# Antibody Fv against a Streptosporangiaceae cupin domain-containing protein

Target sequence: MVVREAETEILTVAQVTGRLYADSSQVGGALSAQRITLGQGASGASPHHHTRASELFYVLQGAAEILTGDRVLTAEQGDLVVVPPRAVHAFAAAPGTEADLLVVVTPGIERFEYFRQLQRVAKGEAALESILDTQDLYDNHFDENQVWQQHLLRRARPFPVSVSSRGAGEGPGRMSRA

Starting Fv, numbered sequentially along each chain: VH: QVQLQESGPGLVKPSETLSLTCTVSGFFDFYTLLHWVRQAPGKGLEWLGVIRKDGATTYNTPFTSRLTISVDTSKNQFSLKLSSVTAADTAVYYCARSYRGAIDHWGQGTLVTVSS VL: EIVLTQSPDFQSVTPKEKVTITCRASQSVKKYVHWYQQKPDQSPKLLIKHATTLESGIPSRFSGSGSGTDFTLTINSLEAEDAATYYCQQSDTLEWTFGQGTKLEIK

A model of the two together, with the target as the first chain:
């Protein structure tokens, strides 16, 4: 099987571009593959885990920050990061750089429609809850993670506001393709 | 921590445009939505609309012809413009943040009075 | 548009009693109903999210139940500070809606 880049389906959510290469059914369940391109410093997937699959990130260009379990790693061009089943992970382009990633999940998850739905939600064409409804279907389970949340706050631009009165705690990281 | 602060004029003349800005601190992701909600004196909460970080909006249907919500992520701000106001638009206006469907943070609210 | 209808509109209540407020949606909203408390001259405050999940920092006397079209907020042992107006809100659709509110006052 050969998938030509020019023939891939391209999906864009803000500064994140996904190219859909192989869905699980096209390769007998062995894997699924996409290319994720992050604009400078852009967030990719929010914290989540898979119950049965490993997720592989290979850095084609630039650098990415990747949450793996309880810490954040920097992966640079040529690096390979593998996240085992049930390990919480998230990623973003490193500050000041873009990131271009080959992402492979094995065994495969039939999830091209998941990525299409993310784009519909981003365009305001579908409710956000349509993604939350399908966590079991796509084996993509969202987690709250304080390590990642604090990491993202430290890299955000300063924002001078009063701290004298507050509601609930801080929000989690950005969700996108995993 | 997440904080929201409304700013703008508290008095607007009839037929003019009500304009408010919300300054937001904290983290935004794909699941984070930014809302305007109002409450007329003695009345209930009325959802006006929502904006995503990338600018996609949904408005409460009665307001679609008069309402504009916009975001400037470089300034961590989003804004409300409501055109052709009348006395019926006198209310406390809240900016708010939701995460995964629940509005977990609210601004303190700002009273806007529409009067001559 | 999804209409949320709360019941009752108003209730005068005695401390330490159990109070139940209902919210009925005009069509299924699955579990995507959230409950808010608003005291006079204050912003609303999230109590319950996704029908049943208690927000961090909210007293355990508050609980939520239901799914589909029928939802309930329960205050198991009312305290004087619970005098407030309560709202349900749905997030299942692109346009969000609030219920009309339920005002609780102390006898």

All structures and binding outcomes here were computed, and none was tested by experiment.

## Heavy-chain loops at the target's helices

Taken on its own, the first swap, heavy G101P, appeared neutral for predicted binding. Gly101 in CDR-H3 had only grazed target Glu129, and proline was just as marginal against target Leu128 and Leu132. The pose shifted, separating heavy Phe27 from target Leu152 and heavy Arg52 from target Val121. The starting design remained the parent sequence.

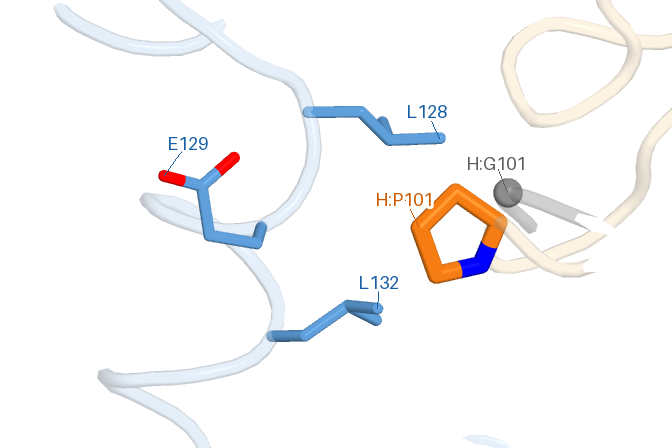
Heavy G101P near target Leu128, Glu129 and Leu132, with the old side chain gray, the new one orange and target residues blue. The close-ups each come from a single predicted structure, whose polar contacts are dashed; the discussion ignores those that don't recur across predictions.

Under heavy F27S, modelled binding was far worse. The CDR-H1 phenylalanine had rested against target Leu152 and Pro172, whereas serine made only a backbone hydrogen bond to target Gln149. In the altered pose, heavy Arg52 also left target Val121 and Ala122. The loss of nonpolar bulk was the likely cause, and Phe27 was kept.

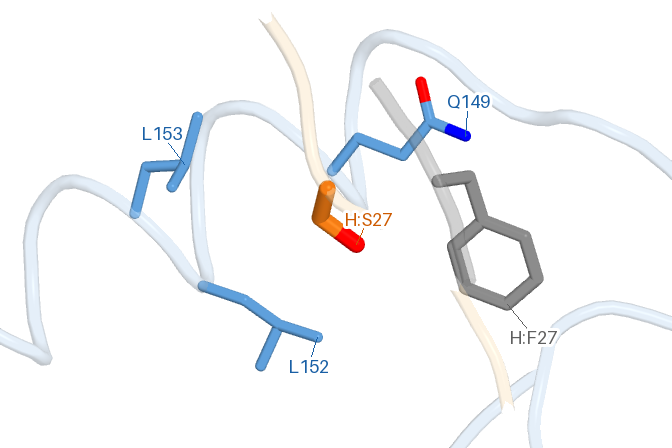
Heavy F27S near target Gln149, Leu152 and Leu153, with the old binder laid onto the new pose.

## CDR-L3 and CDR-H3

With light S91R in place, predicted binding fell sharply. Ser91 in CDR-L3 had hydrogen-bonded to target Glu129. Although arginine's charge complements glutamate, the variant could not be placed reliably on the target, perhaps because the site had little room for a long side chain. The swap was dropped.

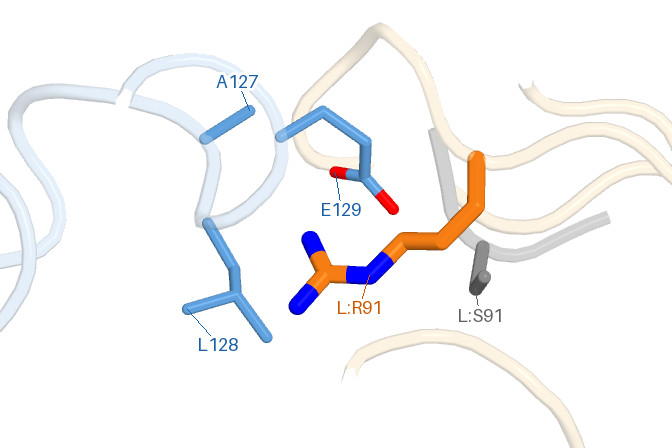
Light S91R beside target Ala127, Leu128 and Glu129.

Put simply, heavy R97K was predicted to leave the binder sticking much as before. Neither arginine nor lysine at this CDR-H3 position touched the target consistently, which may explain the tolerance. The pose moved and heavy Arg52 lost its contact with target Val121. The parent sequence did not change.

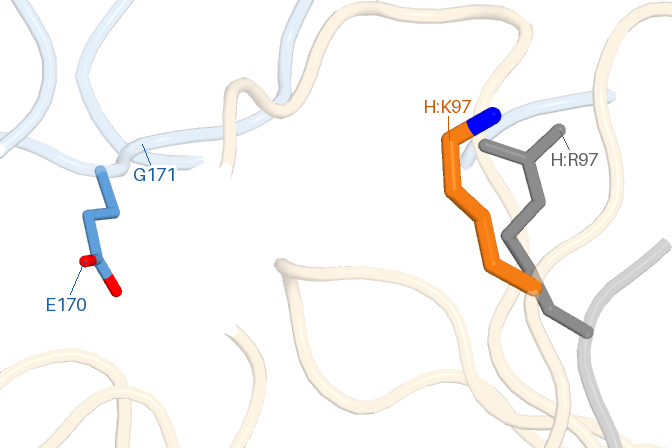
Heavy R97K with target Glu170 and Gly171.

On its own, light S91E appeared to strongly disfavor computed binding and was discarded. It removed the hydroxyl that had bonded to target Glu129, and no dependable pose emerged. Repulsion between the glutamates was plausible, but since arginine had also fared badly, size or the lost hydroxyl seemed the more general explanation.

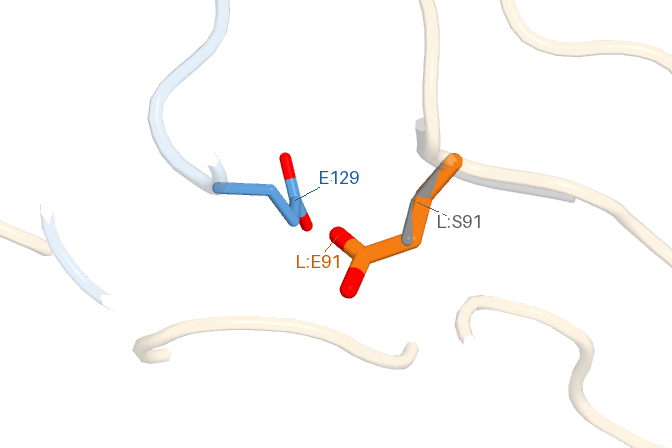
Light S91E near target Glu129, with the variant laid onto the parent's pose.

Under heavy R100E, expected binding was far worse, so Arg100 stayed. This CDR-H3 residue had lain against target Leu132 and Phe142, while the variant's placement was uncertain. Arginine's long chain and flat, positive tip can suit aliphatic and aromatic partners. Glutamate probably covered them less well and brought negative charge toward target Asp143 and Glu144.

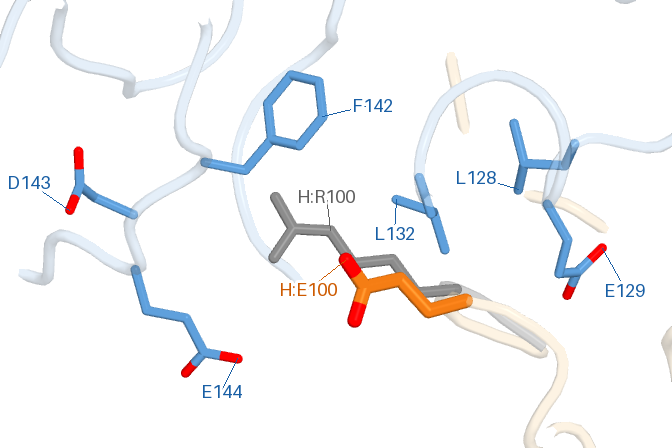
Heavy R100E overlaid on the parent's pose, near target Leu132, Phe142, Asp143 and Glu144.

## The patch around target Leu152

With heavy F27L in place, predicted binding stayed about level. In a shifted pose, leucine kept the contact with target Leu152, gave up Pro172 and reached Gln149 and Leu153 in the target's helix. Set beside the serine result, this suggested that the position needed a sizeable hydrophobic group, though not necessarily a ring. The parent sequence retained Phe27.

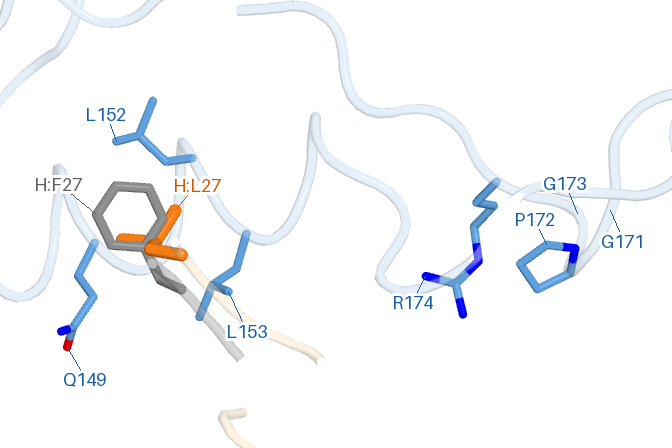
Heavy F27L among target Gln149, Leu152, Leu153 and Pro172.

## Light-chain loops along target Ala126 to Asp133

Light K30A made the modelled binder stick far less tightly and was not kept. Lys30 in CDR-L1 had pressed against target Asp133 and formed a salt bridge with it. The variant had no trustworthy pose, but alanine offers neither the reach nor the charge, so losing that pairing was the probable cause.

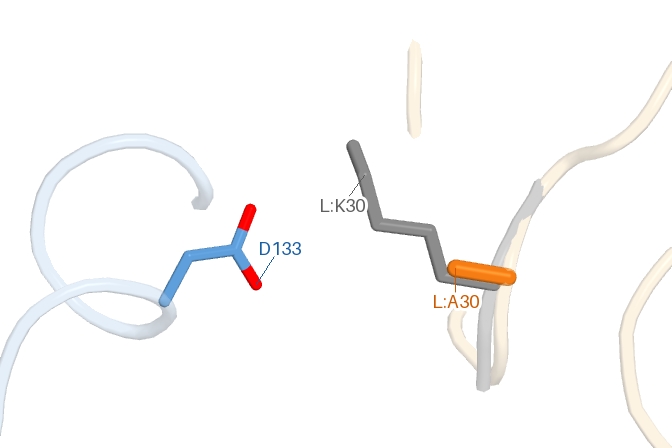
Light K30A overlaid on the parent's pose, beside target Asp133.

Taken alone, light D92Y appeared binding-neutral in the prediction. Asp92 in CDR-L3 had sat near the like charge of target Asp133. Tyrosine removed that mismatch but only brushed target Ala127, Glu129 and Asp133. As the pose adjusted, the heavy Phe28 backbone hydrogen-bonded to target Ser43, heavy Tyr31 met target Ile131, and heavy Arg100 hydrogen-bonded to target Ser46. The contacts did not explain why these gains brought no benefit, and Asp92 remained.

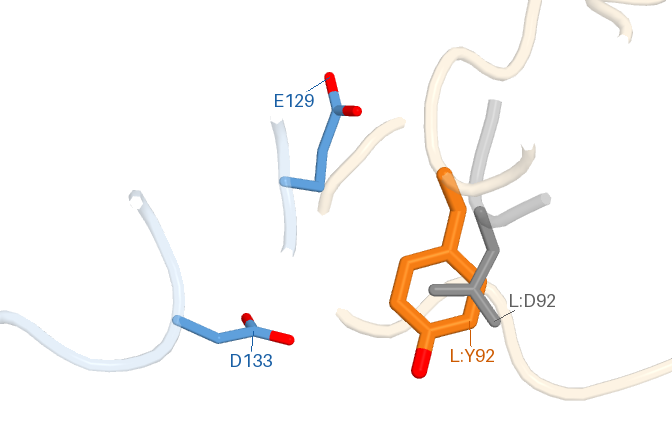
Light D92Y near target Glu129 and Asp133.

Under light L94W, computed binding was much worse. Leu94 in CDR-L3 had fitted against Ala126 and Ala127 in a target loop. Tryptophan yielded no reliable arrangement of the complex, possibly because its rigid double ring was too bulky for so close an approach. Leucine was retained.

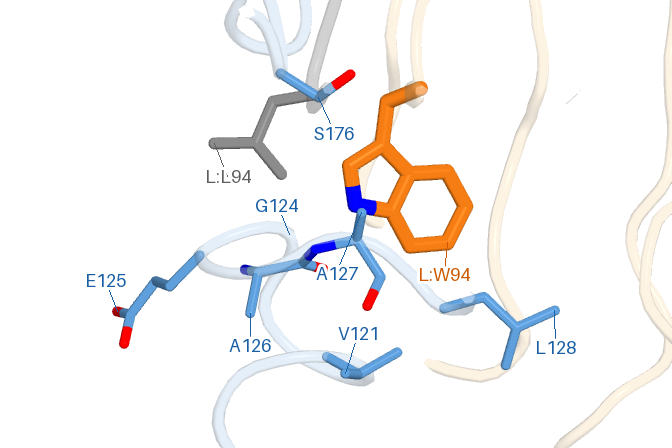
Light L94W beside target Val121 and the stretch from Gly124 to Leu128.

## The patch around target Leu128, Leu132 and Phe142

With heavy Y31N in place, predicted binding fell steeply, and the parent sequence stood. Tyr31 in CDR-H1 had nestled against target Leu128, Leu132 and Phe142. The variant's pose was unresolved, but a short, polar amide was presumably a poor substitute for a ring among these hydrophobic side chains.

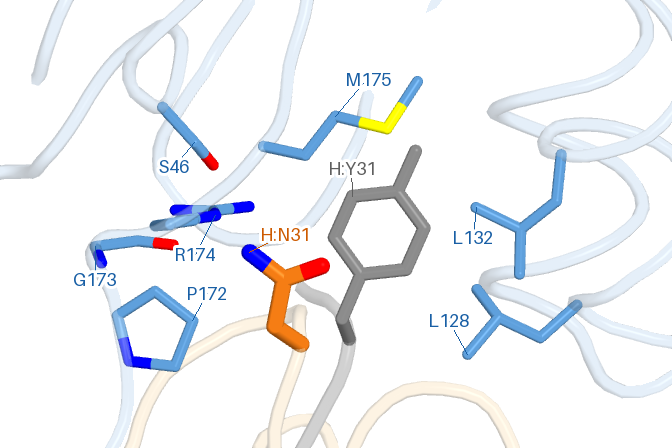
Heavy Y31N overlaid on the parent's pose, near target Ser46, Leu128 and Leu132.

Put simply, heavy Y31F was predicted to make the binder stick more tightly. Phenylalanine kept target Leu128, Leu132 and Phe142 as partners and added Ser46 and Ile131. The accompanying shift cost heavy Phe30 its contact with target Ala122, and heavy Arg100 its contact with target Leu132. Together with the asparagine step, this suggested a site that favored the ring and buried it more readily without a hydroxyl. The variant became the parent sequence.

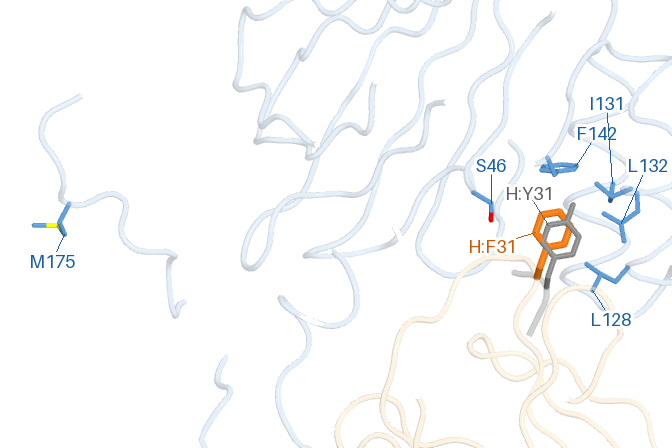
Heavy Y31F among target Ser46, Leu128, Ile131, Leu132 and Phe142.

## CDR-H2 and CDR-L3

As a single addition to that parent, heavy K53P appeared to favor modelled binding. Lys53 in CDR-H2 had made no persistent contact, and proline only skimmed target Ala14, Pro160, Val161 and Ser162. The pose changed, however, bringing heavy Asp29 against target Ser46, heavy Leu34 against target Phe159 and heavy Arg52 against target Gly124. Proline restricts the backbone, so it may have helped indirectly by shaping the loop. The parent sequence now carried heavy Y31F+K53P.

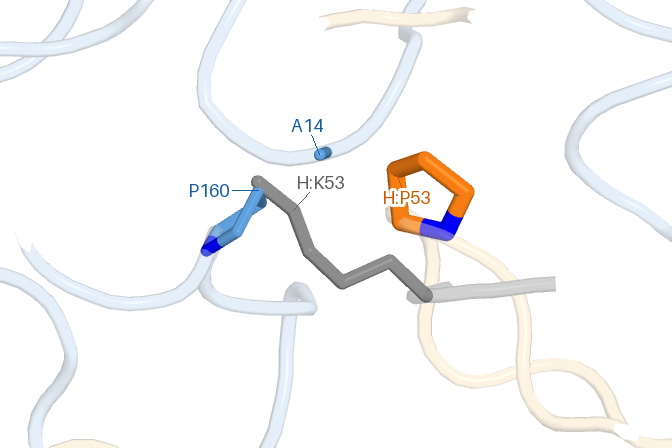
Heavy K53P near target Ala14 and Pro160.

Under light S91R, retried on the updated parent sequence, predicted binding was worse. This time arginine lay against target Ala127 and Glu129, replacing serine's hydrogen bond to Glu129 with a salt bridge. Elsewhere, heavy Arg52 lost its hydrogen bond to the target Val121 backbone, heavy Ala56 left target Lys123, and heavy Thr73 left target Val161. Accommodating the longer side chain apparently cost more than the salt bridge returned, and Ser91 stayed.

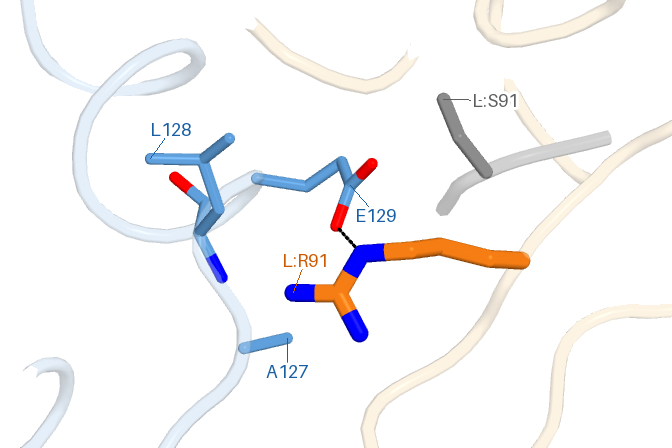
Light S91R in the updated parent, with target Ala127, Leu128 and Glu129.

## The whole interface

The best design carried heavy Y31F+K53P. Its predicted binding was far better than that of the start, and its interface was modelled with confidence.

Final sequence: VH: QVQLQESGPGLVKPSETLSLTCTVSGFFDFFTLLHWVRQAPGKGLEWLGVIRPDGATTYNTPFTSRLTISVDTSKNQFSLKLSSVTAADTAVYYCARSYRGAIDHWGQGTLVTVSS VL: EIVLTQSPDFQSVTPKEKVTITCRASQSVKKYVHWYQQKPDQSPKLLIKHATTLESGIPSRFSGSGSGTDFTLTINSLEAEDAATYYCQQSDTLEWTFGQGTKLEIK

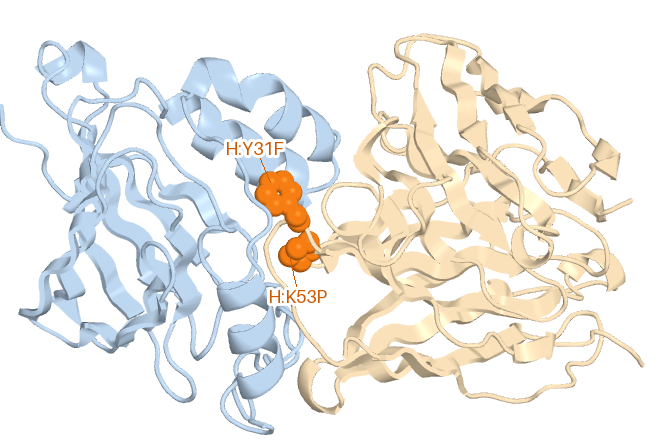
The final complex, with the target pale blue, the binder pale orange and the heavy Y31F+K53P side chains as orange spheres.

The predictions favored hydrophobic CDR-H1 side chains against the target's helices. Heavy position 31 did best with phenylalanine facing target Leu128, Ile131, Leu132 and the loop residue Phe142, while heavy position 27 accepted phenylalanine or leucine against target Leu152. Heavy Phe28 and Phe30 also made nonpolar contacts, though neither was varied. Proline was preferred to lysine at heavy position 53. Arginine was preferred to glutamate at heavy position 100, where it ended up against target Phe142 and hydrogen-bonded to target Ser46 and the Pro47 and Asp143 backbones.

On the light chain, the predictions favored positively charged Lys30 opposite target Asp133, small polar Ser91 at target Glu129, and medium-sized Leu94 beside target Ala126. They argued against small polar residues at heavy 27 or 31, an acid at heavy 100, shortening light Lys30 to alanine, tryptophan at light 94, and long side chains of either charge at light 91, even when a salt bridge could form.